# Reading the interface of a minibinder for a Pseudomonas regulatory protein

The surface this binder covers on its target, a regulatory protein from Pseudomonas, combines a helical patch of basic, polar and hydrophobic side chains with neighbouring loops. The binder is a 68-residue minibinder with three helices.

Target sequence: MAHPPAPTLPNFASPFDSTSAVPGLAAPFDPATTLIRMPRLEIVTGFKRSTIYKLMQCPDSGFPQPVKLSNSTARGAPVAWVLSEVQSWVKSRIEARDRVAA

Starting binder sequence: QKSRKEAFQEFIEDVKAVMALGGNPIILKYVLDDFLAENGKEFPFKEDISEDDIKLFRKVSSIAEALQ

Backbone model:
Amino acid sequence: MAHPPAPTLPNFASPFDSTSAVPGLAAPFDPATTLIRMPRLEIVTGFKRSTIYKLMQCPDSGFPQPVKLSNSTARGAPVAWVLSEVQSWVKSRIEARDRVAA
Amino acid sequence: QKSRKEAFQEFIEDVKAVMALGGNPIILKYVLDDFLAENGKEFPFKEDISEDDIKLFRKVSSIAEALQ
């Protein structure tokens, strides 16, 4: 259930002013320890699943490798991605695209 | 809300996209693992699913097992 505490889109200019406008989903939402599955990955990246799988196949893309949610090697073991790695990758790809297009 | 049949059709589309780009076995395993985690490992293939799609599922399963 989404209940955005700040539908006025928190002013990104000052998220550090102790306004809780930044996501507001702090615990347990440290992006460095938050795992997301493919449906959320599509939302975060804006890419379709097929494009994400293509990026995973491209060795030069640097797309973050998923983590296994268990040590099982049996098929059907769930995988996920670390949110902060995905966010960093998306940002770096946008910046790299803009530089290359010059 | 996705039925298991619809989820299988999406899986087949994902596999075909990966195969068109070279069919990297590690990626095929991720596609299969994600599908099975969401939809269960017991999958009734005998109704409303083409032979070609069943064959493709089995091919990907074999590839994924070879990576273990």

Every structure and binding outcome here is computed, not measured. Each round makes one mutation in the working design, the best binder so far, and compares the two.

## Round 1: Y30R

Could Y30R boost the binder's affinity for the target?

Prediction: No, it likely reduces binding. Tyr30, in binder helix 2, rests against the target's Met56, Pro66 and Val79. With arginine, no reliable bound structure emerges. A flexible, charged chain is probably a poor match for this hydrophobic patch, and Tyr30 stays.

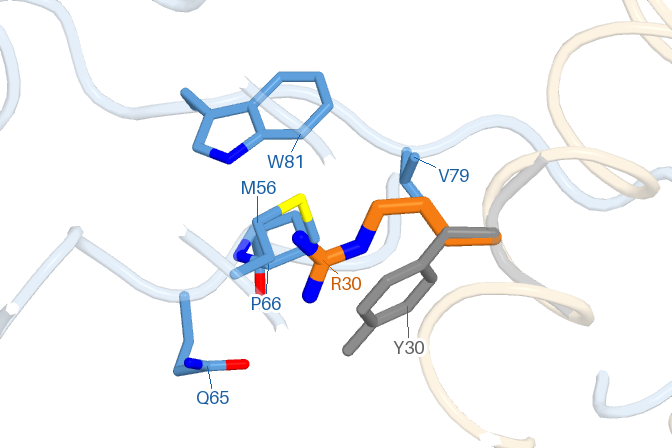
Y30R laid onto the earlier design's pose near target Met56, Pro66 and Val79, with the old side chain gray, the new one orange and target residues blue. In every panel, a dashed line is a polar contact in that particular model; the text counts only contacts that most of the models share.

## Round 2: L21S

Does binding rise after L21S?

Prediction: Yes, it rises. Leu21, in binder helix 1, leans on target Lys54, whereas serine only grazes Lys54 and Gln57. Binder Gly23 gains a backbone hydrogen bond to Gln57, while binder Lys41 loses its bond to the backbone of target Arg75. A smaller residue may let the binder settle against Gln57. L21S joins the working design.

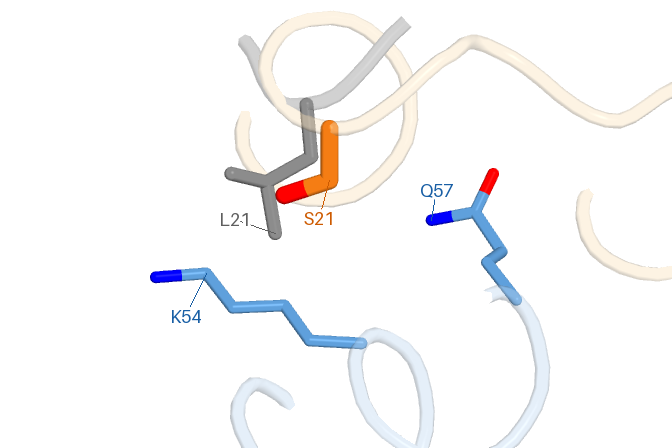
L21S beside target Lys54 and Gln57.

## Round 3: Q68H

After Q68H, how well does this binder bind?

Prediction: Probably about as well as before. Gln68, the binder's last residue, touches target Thr73 and hydrogen-bonds to its backbone. Histidine hardly reaches Thr73, suggesting that this bond contributes little. Gln68 stays.

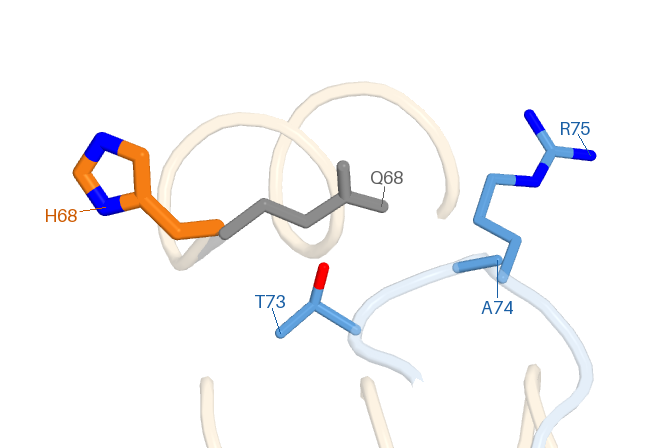
Q68H near target Thr73, Ala74 and Arg75.

## Round 4: Q68L

What is the verdict on Q68L: tighter, looser or the same binding?

Prediction: The same. Leucine still rests on target Thr73, but its side chain cannot hydrogen-bond as glutamine's can. The binder's tip seems to accept polar and nonpolar residues alike, and the working design is unchanged.

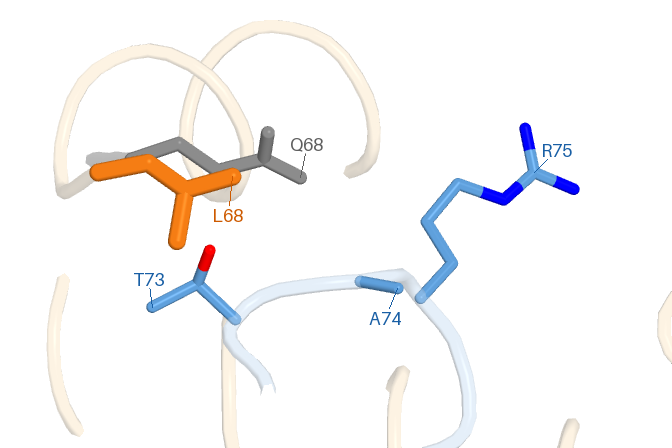
Q68L near target Thr73, Ala74 and Arg75.

## Round 5: S21M

Could S21M strengthen binding?

Prediction: No, it likely weakens it. Binder Ser21 sits lightly against target Lys54 and Gln57, and with methionine the complex cannot be modelled with confidence. A long, nonpolar chain may crowd this polar spot. Ser21 is kept.

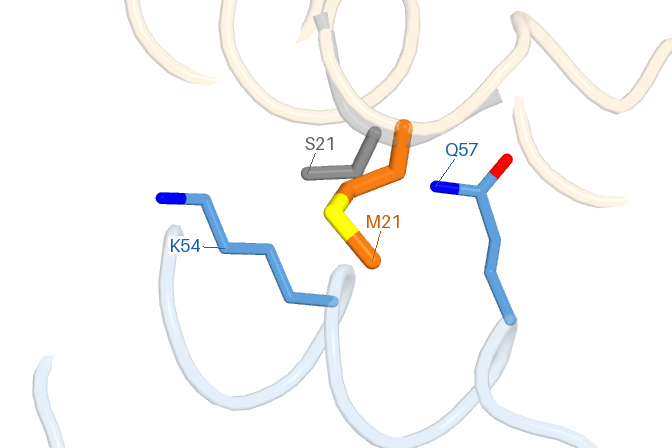
S21M beside target Lys54 and Gln57.

## Round 6: V31Y

Does binding rise after V31Y?

Prediction: No, it falls sharply. Val31, in binder helix 2, packs against the ring of target Tyr53. The tyrosine variant has no dependable placement on the target, perhaps because another ring cannot fit there. Val31 stays.

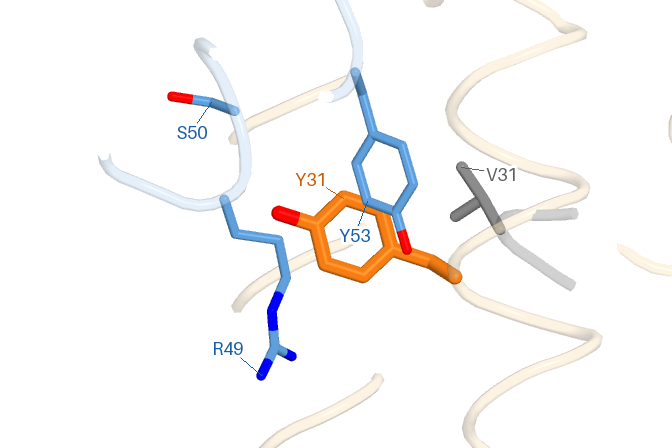
V31Y near target Arg49, Ser50 and Tyr53.

## Round 7: V31I

How well does the binder bind after V31I?

Prediction: Probably about as well as before. Isoleucine, branched like valine and one carbon larger, keeps the contact with target Tyr53, and binder Ser21 gains a hydrogen bond to target Gln57. The extra carbon appears to fit without helping, so Val31 remains.

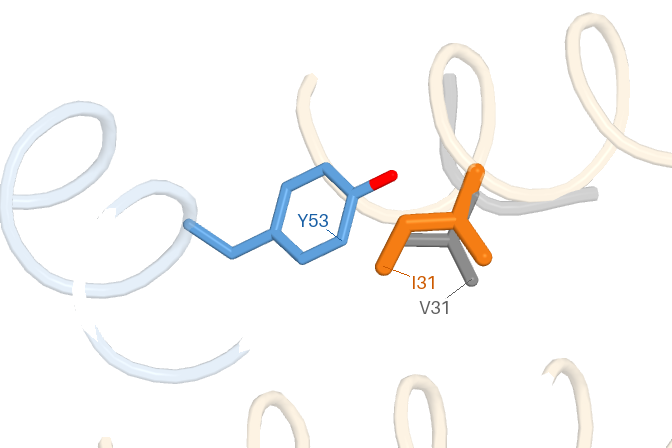
V31I against target Tyr53.

## Round 8: I27A

Is binding tighter, looser or the same with I27A?

Prediction: Looser. Ile27, in binder helix 2, nestles among the target's Tyr53, Met56 and Gln57. Alanine leaves the bound arrangement uncertain, plausibly because a lone methyl group cannot fill that space. Ile27 is retained.

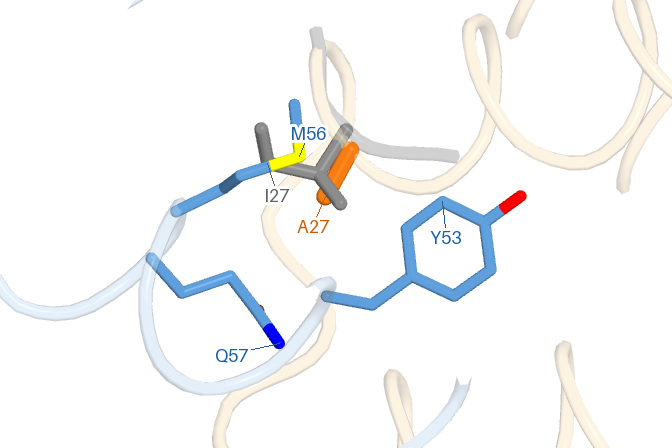
I27A among target Tyr53, Met56 and Gln57.

## Round 9: D14K

Could D14K boost affinity?

Prediction: No, it likely reduces binding greatly. Asp14, in binder helix 1, lies against target Arg49 and Tyr53 and forms a salt bridge with the arginine. Lysine yields no trustworthy complex. Its length and its positive charge beside Arg49 could both be responsible. The mutation is dropped.

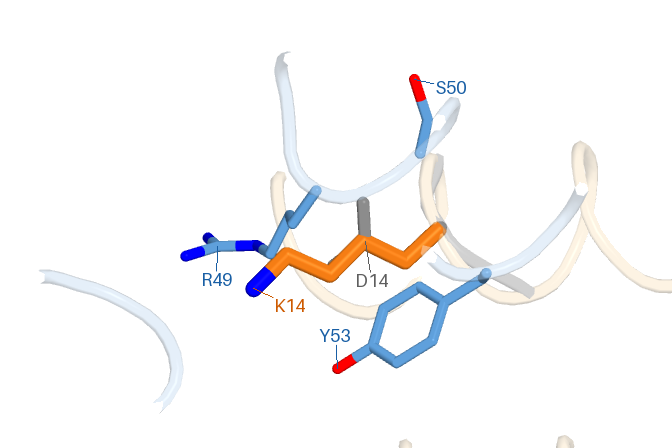
D14K laid onto the earlier design's pose near target Arg49, Ser50 and Tyr53.

## Round 10: N24K

Does binding rise after N24K?

Prediction: Yes, it rises. Asn24, in the loop between binder helices 1 and 2, touches target Gln57 and hydrogen-bonds to it through the binder backbone. Lysine preserves these contacts and also bonds to Gln57's own backbone, while binder Ser21 gains a hydrogen bond to Gln57. This fuller network may explain the gain, and N24K is carried forward.

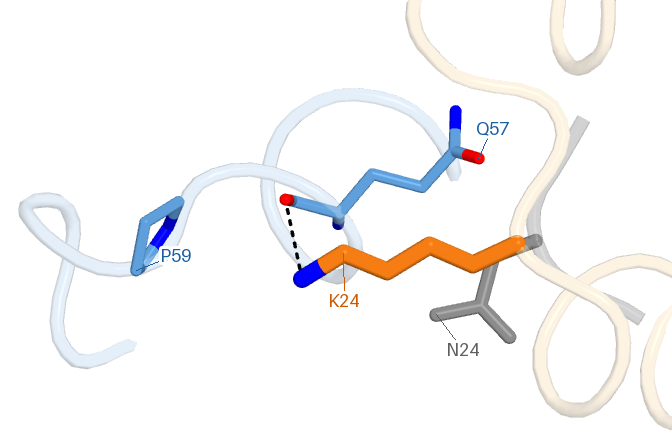
N24K near target Gln57 and Pro59.

## Round 11: V31F

After V31F, how well does this binder bind?

Prediction: Probably far less well than before. Where binder Val31 packs on target Tyr53, phenylalanine gives no credible bound structure. It lacks tyrosine's hydroxyl yet also fares badly, pointing to ring bulk as the problem. Val31 stays.

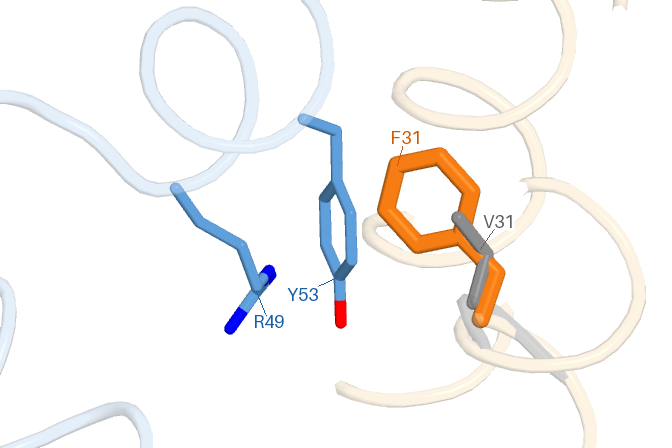
V31F near target Arg49 and Tyr53.

## Round 12: S21L

What is the verdict on S21L: tighter, looser or the same binding?

Prediction: Looser. Restoring leucine at binder position 21 trades serine's hydrogen bond to target Gln57 for packing on target Lys54. Together with the methionine result, this suggests that a small polar residue suits the site. Ser21 stays.

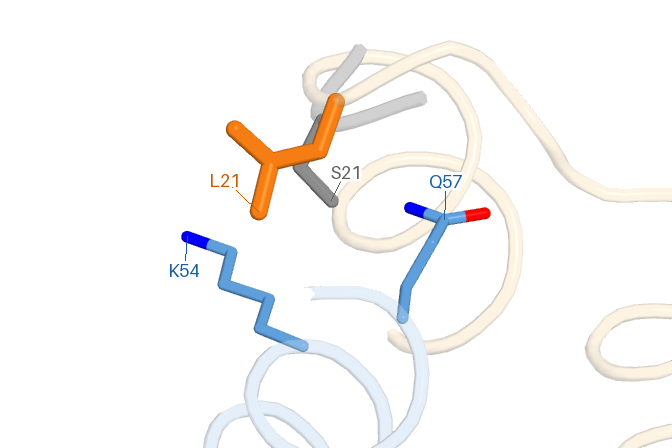
S21L beside target Lys54 and Gln57.

## Round 13: Y30L

Could Y30L strengthen binding?

Prediction: No, it likely weakens it. Binder Tyr30 here covers target Met56 and Pro66, whereas leucine touches Tyr53 and Val79. Binder Leu36 also loses contact with target Gly76, and binder Glu38 loses its salt bridge to target Arg37. Hydrophobicity alone seems insufficient without the ring's breadth, and Tyr30 is kept.

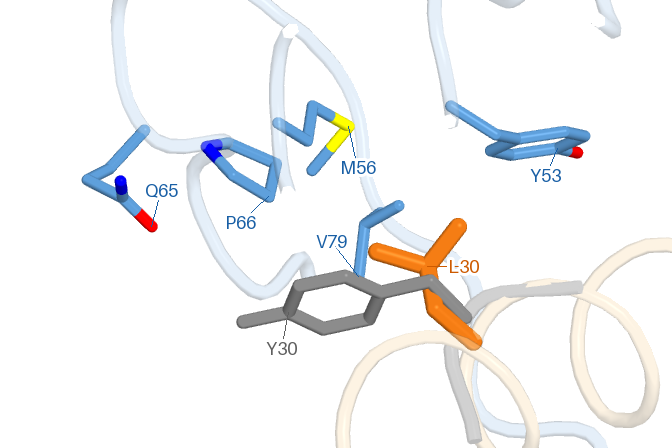
Y30L among target Tyr53, Met56, Pro66 and Val79.

## Round 14: S61E

Does binding rise after S61E?

Prediction: Yes, it rises. Ser61, in binder helix 3, only brushes target Arg75 in the working design. Glutamate forms a salt bridge with that loop arginine, and its longer reach and negative charge probably account for the gain. S61E enters the working design.

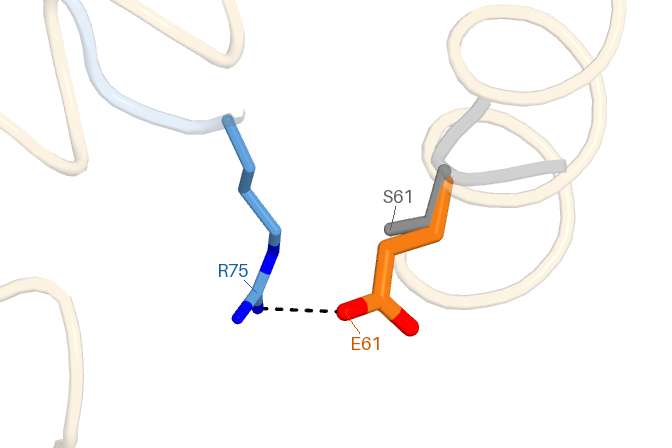
S61E beside target Arg75.

## Round 15: D33S

How well does the binder bind after D33S?

Prediction: Probably less well than before. Asp33, in binder helix 2, touches target Gly76 and hydrogen-bonds to its backbone; serine keeps only the touch. Binder Lys41 loses its contacts with target Arg75 and Gly76, and binder Lys29 comes near the similarly charged target Lys68. Aspartate appears to anchor the target loop, and it stays.

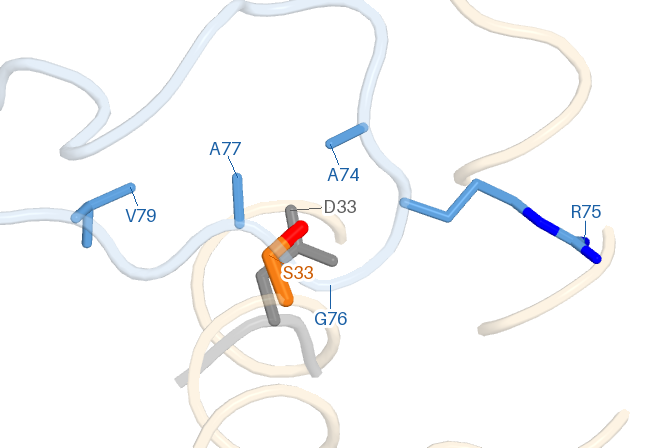
D33S beside the target loop containing Arg75, Gly76 and Ala77.

## Round 16: D14E

Is binding tighter, looser or the same with D14E?

Prediction: Looser. Glutamate keeps binder Asp14's charge but loses its salt bridge to target Arg49, resting on Ser50 and Tyr53 instead. Binder Glu38 switches from target Arg37 to Arg49, and binder Asp34 gains a hydrogen bond to Tyr53, but binder Ser21 loses hold of target Lys54 and Gln57. The extra length may displace helix 1. The mutation is set aside.

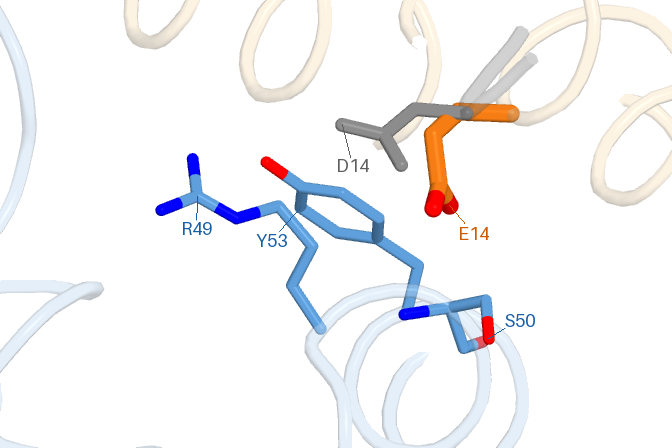
D14E near target Arg49, Ser50 and Tyr53.

## Round 17: V18H

Could V18H boost affinity?

Prediction: No, it likely reduces binding. Val18, in binder helix 1, packs on target Tyr53, and its backbone hydrogen-bonds to target Gln57. Histidine merely skims Gln57. Binder Ser21 and Gly23 lose their bonds to Gln57 too, and Ser21 leaves target Lys54. The larger, more polar ring may push this region away, so Val18 remains.

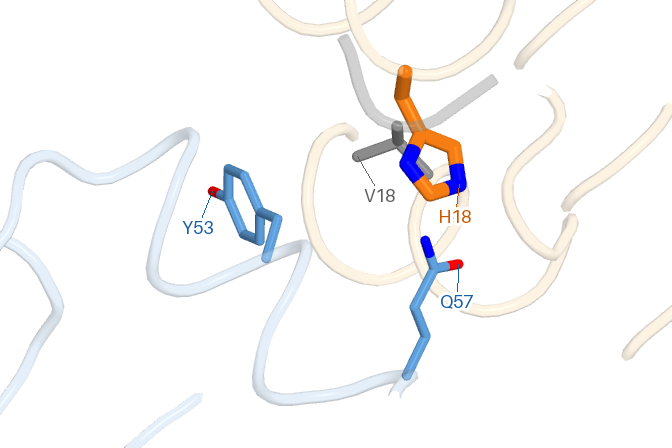
V18H near target Tyr53 and Gln57.

## Round 18: L36M

Does binding rise after L36M?

Prediction: No, it falls. At this position in binder helix 2, leucine and methionine both lie against target Arg75 and Gly76. Binder Lys41 loses its contact with Gly76, but so small a change does not clearly explain the result. Leu36 stays.

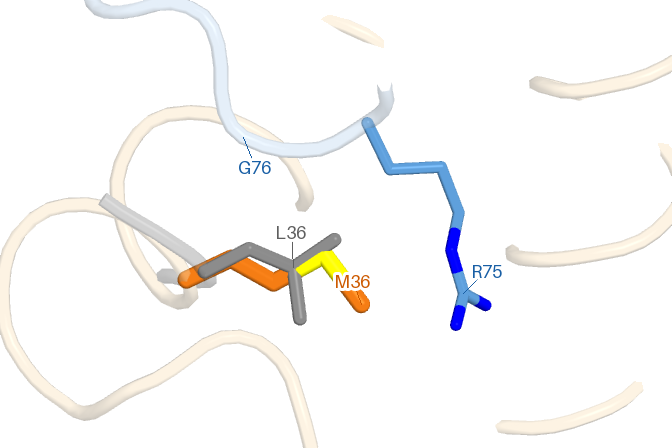
L36M against target Arg75 and Gly76.

## Round 19: D14S

After D14S, how well does this binder bind?

Prediction: Probably better than before. Serine gives up binder Asp14's salt bridge to target Arg49 and sits against Ser50 and Tyr53. Binder Glu13 and Ala17 now touch target Ser50 and Lys54, respectively. These gains come despite binder Glu10 approaching the negative target Glu42 and binder Glu38 losing its bridge to target Arg37. Since the longer lysine and glutamate both fare worse than aspartate, a small side chain probably lets helix 1 lie closer. D14S is kept.

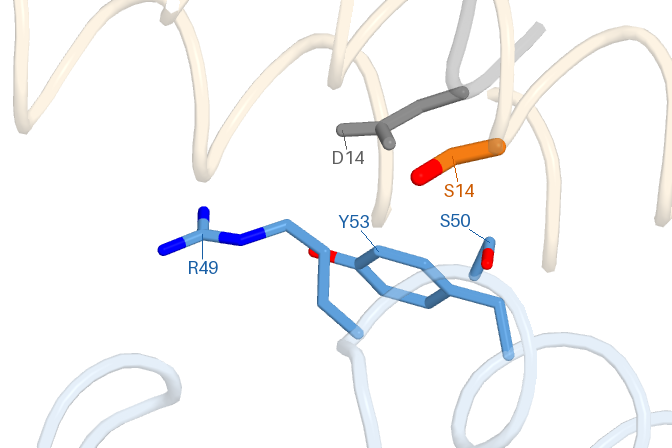
D14S near target Arg49, Ser50 and Tyr53.

## What this target wants from a binder

The best design overall carries D14S, L21S, N24K and S61E. It has a confidently modelled interface and is predicted to bind far better than the starting design.

Final binder sequence: QKSRKEAFQEFIESVKAVMASGGKPIILKYVLDDFLAENGKEFPFKEDISEDDIKLFRKVESIAEALQ

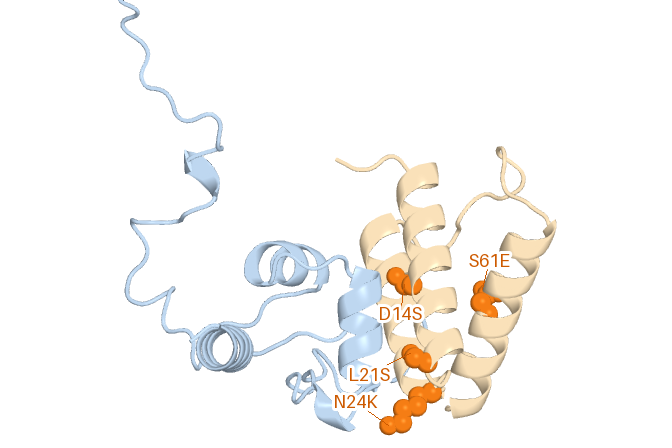
The whole final complex, with the target pale blue, the binder pale orange and side chains that differ from the start as orange spheres.

The predictions favor compact hydrophobic side chains around target Tyr53: valine at binder position 18, isoleucine at 27, and valine or isoleucine at 31. Binder position 30 does best with tyrosine, covering target Met56, Pro66 and Val79.

Along binder helix 1, they favor serine at 14 and 21, with Ser21, Gly23 and Lys24 hydrogen-bonding to target Gln57. In the final model, binder Glu10 and Glu38 pair with target Arg49, though neither is tested by mutation. Against the target's Arg75 and Gly76, the preferred binder residues are Asp33, Leu36 and a salt-bridging Glu61. Binder position 68 tolerates each residue tried.

The changes predicted to weaken binding, and so the ones to avoid, are rings at binder positions 18 and 31, long side chains at 14 and 21, alanine at 27, arginine or leucine at 30, serine at 33 and methionine at 36.